A lone phenylalanine stands out in this site on the energy transducer TonB from Micrococcaceae, the only aromatic residue on a surface rich in arginines and aliphatic side chains.

The target sequence is: MIRPLPVRKFADLLPASTYRYPAKTTDRTTPGRPASGARHEAGEAARREEVAHVQTIVRLVALAAFESMSGVRPVHQLARWLEASQYEKLRCRVALINATQPDDGSRSHRNTSIRRTRLCPVATGAYEASLVVAENNRVRAAALRVERRHGHWTVVDLQLG

The starting minibinder, 83 residues long, is: MRYLIQLLDEDGRLLAEREVDADDSPDAIQRAFDSLMDEAQRYDLPDEVFAVLALIQARIARGERFPGPVTAPGVRVVPRPDR

Here is the predicted structure of the unmutated complex.
Amino acid sequence: MIRPLPVRKFADLLPASTYRYPAKTTDRTTPGRPASGARHEAGEAARREEVAHVQTIVRLVALAAFESMSGVRPVHQLARWLEASQYEKLRCRVALINATQPDDGSRSHRNTSIRRTRLCPVATGAYEASLVVAENNRVRAAALRVERRHGHWTVVDLQLG
Amino acid sequence: MRYLIQLLDEDGRLLAEREVDADDSPDAIQRAFDSLMDEAQRYDLPDEVFAVLALIQARIARGERFPGPVTAPGVRVVPRPDR
């Protein structure tokens, strides 16, 4: 019997319903704001909220990608977050790992944990991310490019180290 | 284009380096970066070095060029023209 994996649904790992994209870079709707510096501060707050939101997404997507490579997560759960070409690339890599690596179910279940996340804006609506994860006795890393498309963030490039 | 990817200590001293040919097979490029990651682990380098290496690999895999030398914490990329 294949040991059931205690992996939660991918959607349960993302803060989809509790995070709202801060689209109000000009949310100076309160009359009587005293200083012009408040507009500058509001723009920076909206940017920080977007960065925090995107950082959460990249952390969960990268973790799920490493989990799918280790066999603890069905890769199809990532399909809606990855551009089609990147999803197919990951799916093929997972299939190759599964075909070539004997697995008794216990060795691939050492927890993958994120040690570091870095996010860099590269254009309006685009970020480049890097993550460092611990896996067994090895440090691994991932690089992602994430773009806002049709009101949501999509991973358009995924490099797993 | 070929690149020399260098690992540096905090004083800027060279610890290890590998040549990476962007036109090589994906397996050859991956082996070079796996070897750099192994050296980074051997020298107990900070986590940021691993993150930077992944970013460099991703850009090379996308066909993006580094037009001149680039230094990030613990890593230097030196473009080497094809000759």
């Amino acid at each position: 019997m294949i040991r059931p994996l205690p992996v939660r649904k991918f959607a349960d790992l993302l803060p989809a319903s509790t995070y709202r994209y801060p689209a109000k870079t000009t949310d100076r709707t309160t009359p009587g704001r005293p200083a012009s510096g408040a507009r500058h501060e509001a723009g920076e707050a909206a940017r920080r909220e977007e960065v925090a939101h995107v950082q959460t997404i990249v952390r969960l997507v990268a973790l799920a990608a490493f989990e799918s490579m280790s066999g603890v997560r069905p890769v199809h759960q990532l399909a809606r977050w990855l551009e089609a070409s990147q999803y197919e690339k990951l799916r093929c890599r997972v299939a190759l790992i599964n075909a070539t690596q004997p697995d008794d179910g216990s060795r691939s279940h050492r927890n993958t944990s994120i040690r570091r996340t870095r996010l860099c804006p590269v254009a309006t609506g685009a970020y480049e991310a890097s993550l460092v994860v611990a896996e067994n006795n090895r440090v691994r890393a991932a690089a992602l490019r994430v773009e806002r498309r049709h009101g949501h963030w999509t991973v358009v490039d995924l490099q797993l180290g | 284009m070929r690149y020399l990817i260098q690992l540096l200590d905090e004083d800027g001293r060279l610890l290890a380096e590998r040549e990476v040919d962007a036109d090589d097979s994906p397996d050859a490029i991956q082996r070079a970066f796996d070897s750099l990651m192994d050296e980074a682990q051997r020298y107990d380098l900070p986590d940021e070095v691993f993150a930077v290496l992944a970013l460099i690999q991703a850009r090379i895999a996308r066909g993006e060029r580094f037009p001149g030398p680039v230094t990030a914490p613990g890593v230097r990329v030196v473009p080497r023209p094809d000759r």

Every structure here is generated by a model, and every effect on binding is predicted by assessing those interfaces, not measured.

What happens if the binder takes Q to N at position 30 and R to Q at position 62? Q30 only grazes the target's Q159 and L160, while R62 forms salt bridges with its E128 and D157. The variant underperforms the start by a wide margin in silico and is dropped. No reliable bound arrangement emerges. Losing the charge pairing is a plausible cause, though the mutations cannot be judged separately.

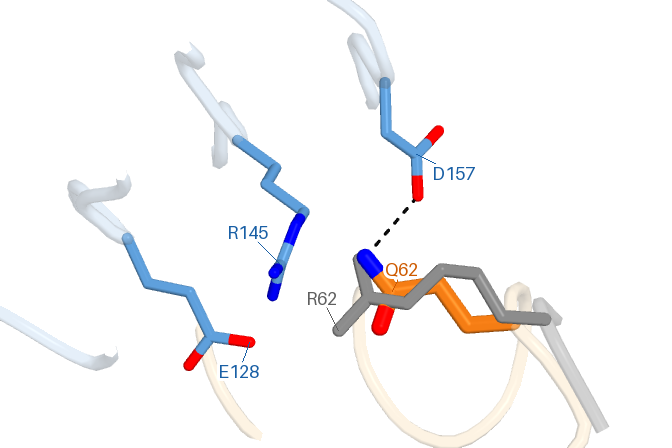
R to Q at position 62, with the old side chain gray, the new one orange, and target residues E128, R145 and D157 blue. Each close-up shows one of several predicted models, with close polar atoms joined by dashes; the text follows the consensus of the predictions, so the two can differ.

What about I to L at position 56, in the second helix, with T to V at position 71, in the third strand? Neither original residue touches the target consistently. This pair outperforms the start in silico and becomes the best design so far. L56 meets the target's F10, while V71 rests against its V7 and K9 and makes backbone hydrogen bonds with R8 and F10. Binder residues V52 and R59 also reach F10. Valine favors extended backbones, which may encourage this strand-like pairing.

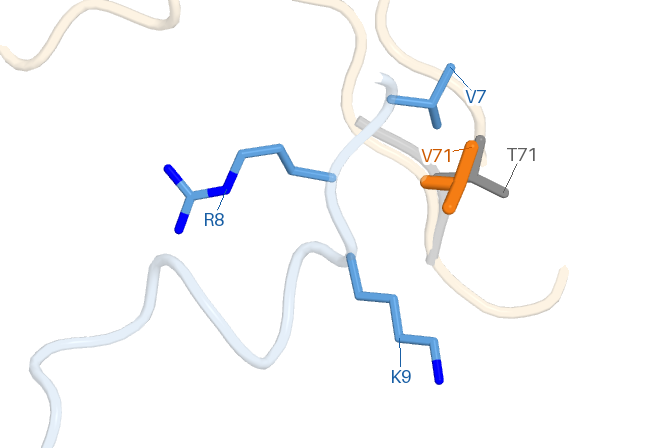
T to V at position 71, with the old binder laid onto the new pose, beside target V7, R8 and K9.

How does A to G at position 51 fare, where alanine lightly brushes the target's S130, V132 and A141? In silico it outperforms the best design so far, and it is kept. Glycine brushes the same residues, but the binder gains packing from D47 to target R115, F50 to V132, and A72 to F10. Although glycine usually destabilizes helices, removing the methyl group may let this one settle closer to the target's strands.

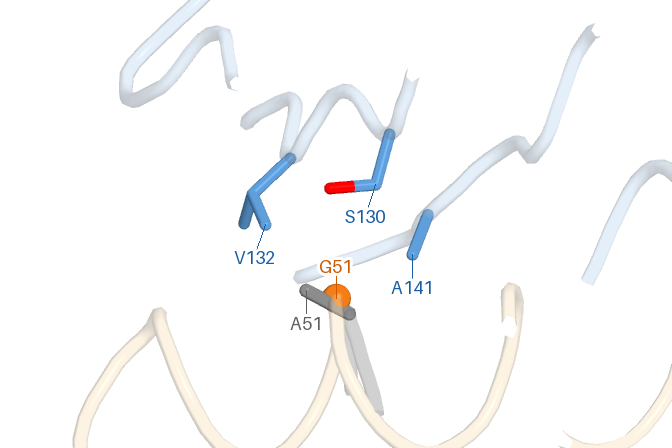
A to G at position 51, with target S130, V132 and A141.

Suppose the next step is M to F at position 37 with G to L at position 51: what follows? M37 skims the target's A141 and G161, and G51 skims S130, V132 and A141. The combination underperforms in silico and is set aside. F37 lies against target A141 and G161, and L51 against R116, S130, L131 and V132, yet the packing that came with glycine disappears. Leucine may be propping the helix away.

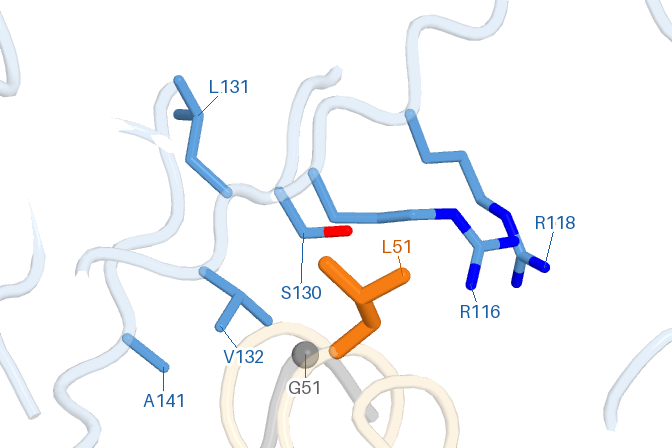
G to L at position 51, among target R116, R118, S130, L131, V132 and A141.

And if G to L at position 51 comes instead with G to E at position 68, a loop residue just within reach of the target's L5? This also underperforms in silico, so both glycines stay. Salt bridges form from binder E68 to target R8 and from E48 to R116, but the same packing is lost again. Leucine is common to both steps, which suggests that position 51 tolerates bulk poorly.

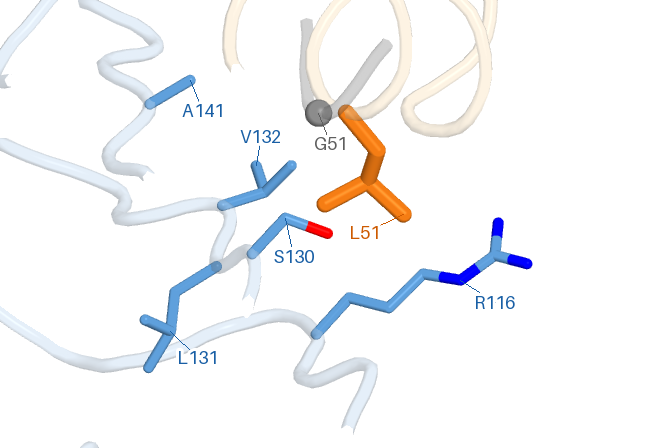
G to L at position 51, with target R116, S130, L131, V132 and A141.

What does V to D at position 52 do, given that valine sits against the target's F10? The result is level with the best design so far in silico, and valine stays. Aspartate keeps the F10 contact and adds a salt bridge to target R118. The cost of stripping water from these charges may cancel the benefit of pairing them.

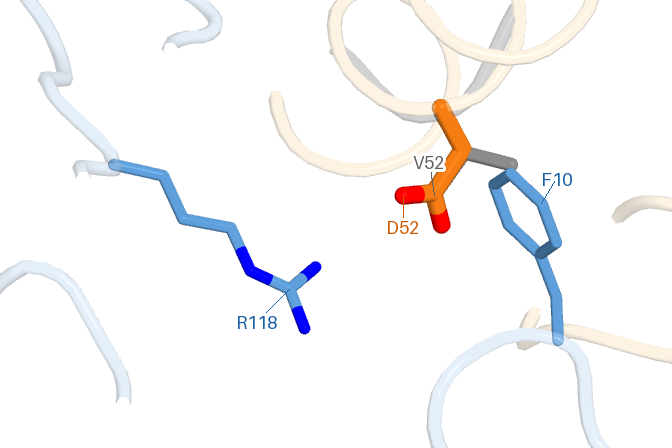
V to D at position 52, beside target F10 and R118.

What comes of Q to M at position 57 with A to S at position 72? Q57 contacts the target's Q159, and A72 its F10. Together they outperform the best design so far in silico, and both are carried forward. M57 has no lasting target contact, and S72 hardly reaches F10. The new contacts lie in the binder's first helix, where Q30 hydrogen bonds to target R93 and F33 meets Q159 and L160. The benefit therefore seems indirect and cannot be assigned to either mutation.

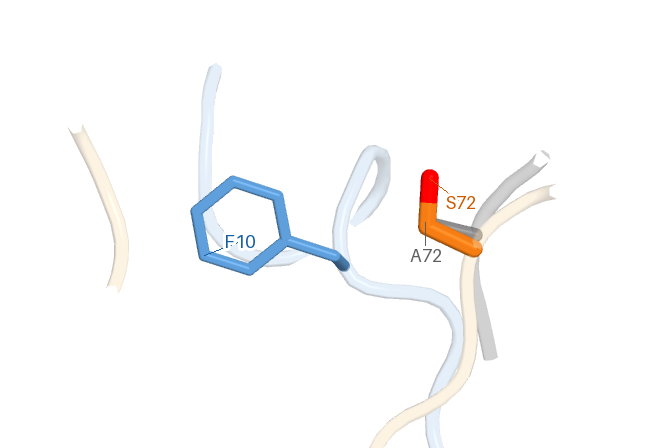
A to S at position 72, near target F10.

How about D to G at position 47 with L to M at position 56? D47 makes a salt bridge with the target's R115 and touches V132, while L56 touches F10. The variant roughly ties in silico and is not adopted. Glycine gives up the salt bridge, methionine still meets F10, and binder F66 joins it there. Either that bridge contributes little or the changes offset each other.

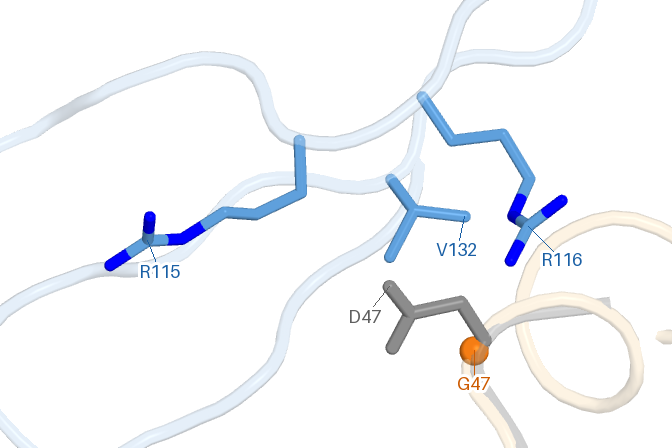
D to G at position 47, with target R115, R116 and V132.

What should we expect from Q to R at position 41, where glutamine hydrogen bonds to the backbone of the target's V139? Performance in silico is essentially unchanged, and glutamine remains. Arginine keeps that bond and adds another to the backbone of target G161, but brings its positive charge near R138 and R140. Repulsion plausibly offsets the extra bonding.

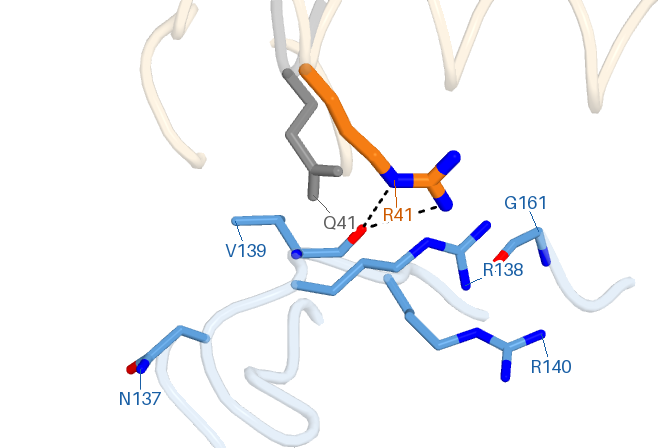
Q to R at position 41, among target N137, R138, V139, R140 and G161.

And M to K at position 37, where methionine now nestles against the target's R140, A141 and G161? It underperforms heavily in silico and is discarded. Lysine holds only the G161 contact, while binder Q30 loses its hydrogen bonds to target R93 and Q159, and F33 leaves Q159. A positive charge in a partly sheltered spot beside an arginine probably unsettles the first helix.

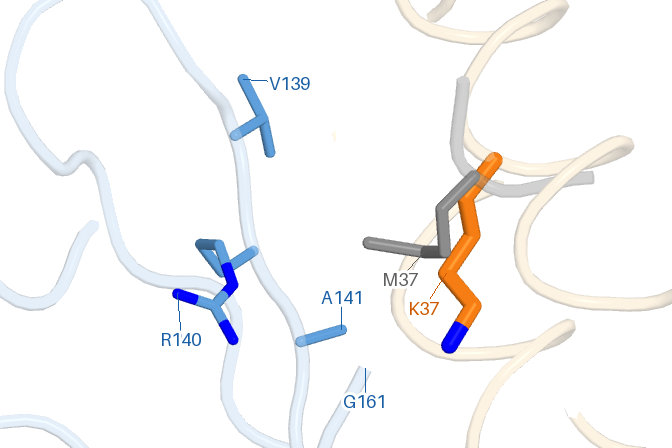
M to K at position 37, with target V139, R140, A141 and G161.

Where do L to Y at position 55 and R to K at position 59 lead? L55 contacts the target's F10 and S130, while R59 leans on L14 and pairs with E128. In silico the pair underperforms, so neither is kept. Tyrosine reaches target F10, L14 and P15 and hydrogen bonds to E128, while lysine retains the salt bridge but leaves L14. Binder Q30 and F33 again lose contacts, perhaps because the larger ring shifts the binder, although lysine may share the blame.

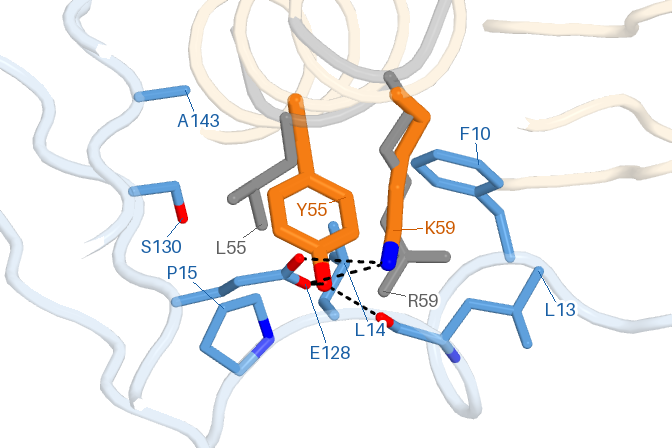
L to Y at position 55 and R to K at position 59, with target F10, L13, L14, P15, E128, S130 and A143.

What if that same arginine, with its hold on target L14 and E128, changes alone, as R to Q at position 59? The mutation underperforms in silico, and arginine stays. Glutamine touches target F10 but has no salt bridge, and the first helix loses contacts with target Q159 and L160. Both charge and reach appear useful here.

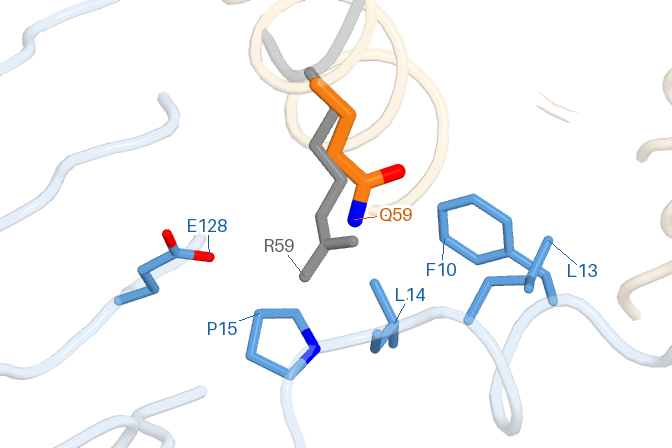
R to Q at position 59, near target F10, L13, L14, P15 and E128.

How does the design respond to D to Q at position 38 with V to L at position 71? D38 pairs with the target's R138, and V71 contacts V7 and K9 while bonding to the backbone of R8 and F10. It comes out about even in silico and is not carried forward. The salt bridge and valine's packing vanish, but the backbone bonds survive, and binder Q41 gains a hydrogen bond to target N137. The backbone pairing may matter more than the exact side chain.

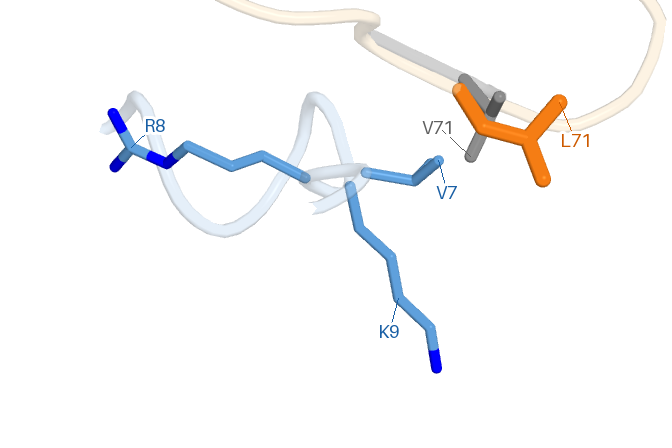
V to L at position 71, alongside target V7, R8 and K9.

What happens with L to I at position 56, which restores the starting residue where leucine touches the target's F10? The two designs are comparable in silico, and leucine is retained. Isoleucine now reaches F10 as well. This hints that valine at 71 drove the earlier joint gain, though the surrounding design has since changed.

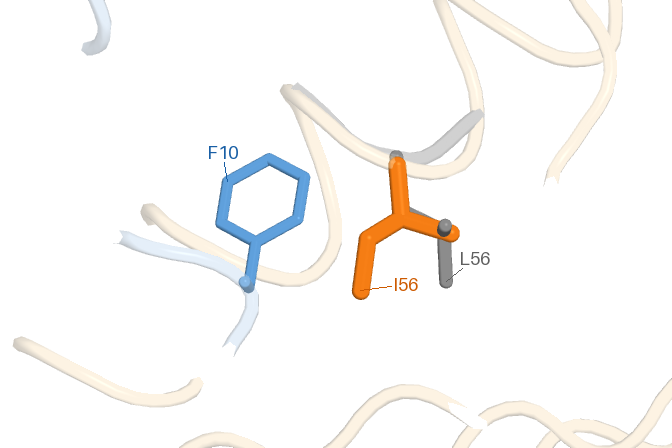
L to I at position 56, next to target F10.

What of P to N at position 67, in a loop that only glances off the target's L5? It makes no appreciable difference in silico, and proline stays. Asparagine has the same faint contact, so this position probably lies at the margin of the interface.

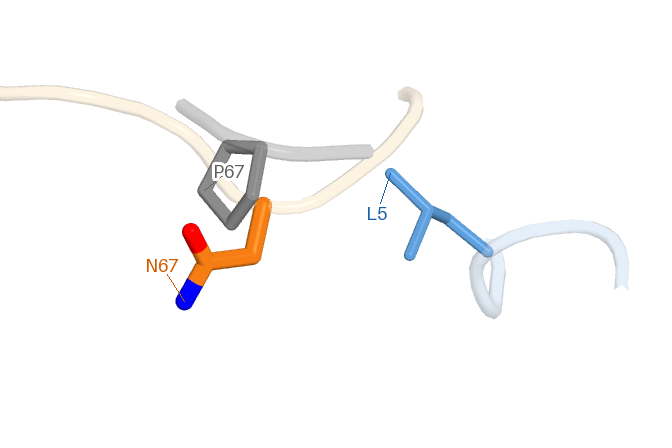
P to N at position 67, near target L5.

The best design overall combines A to G at position 51, I to L at 56, Q to M at 57, T to V at 71 and A to S at 72. It far outperforms the start in silico, with a confidently predicted interface.

Its sequence is: MRYLIQLLDEDGRLLAEREVDADDSPDAIQRAFDSLMDEAQRYDLPDEVFGVLALLMARIARGERFPGPVVSPGVRVVPRPDR

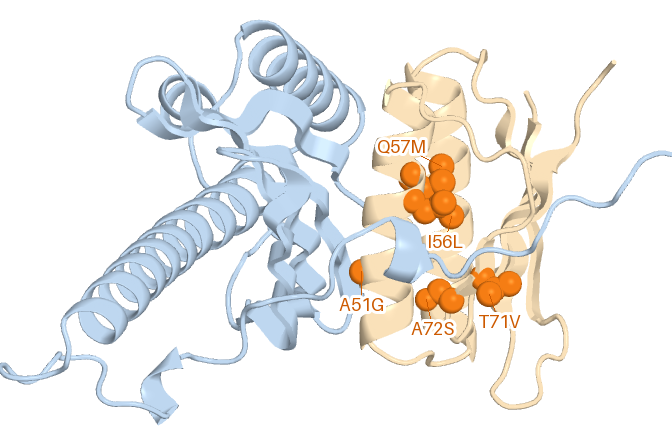
The whole final complex, with the target pale blue, the binder pale orange, and side chains that differ from the start as orange spheres.

So what does this target want? The predictions favor hydrophobic side chains around its F10, supplied by binder positions 52, 55, 56 and 70, and a valine or leucine at 71 whose backbone pairs with target R8 and F10. On the binder's second helix, they favor glycine at 51 and arginines at 59 and 62, facing the acidic patch of target E128 and D157. On the first, they favor an uncharged packing residue such as methionine at 37, with Q30 and F33 holding the target's C-terminal end.

They argue against bulk at 51, positive charge at 37, and giving up those arginines. Extra salt bridges elsewhere bring no evident predicted gain, and a new contact should always be weighed against the packing it may displace.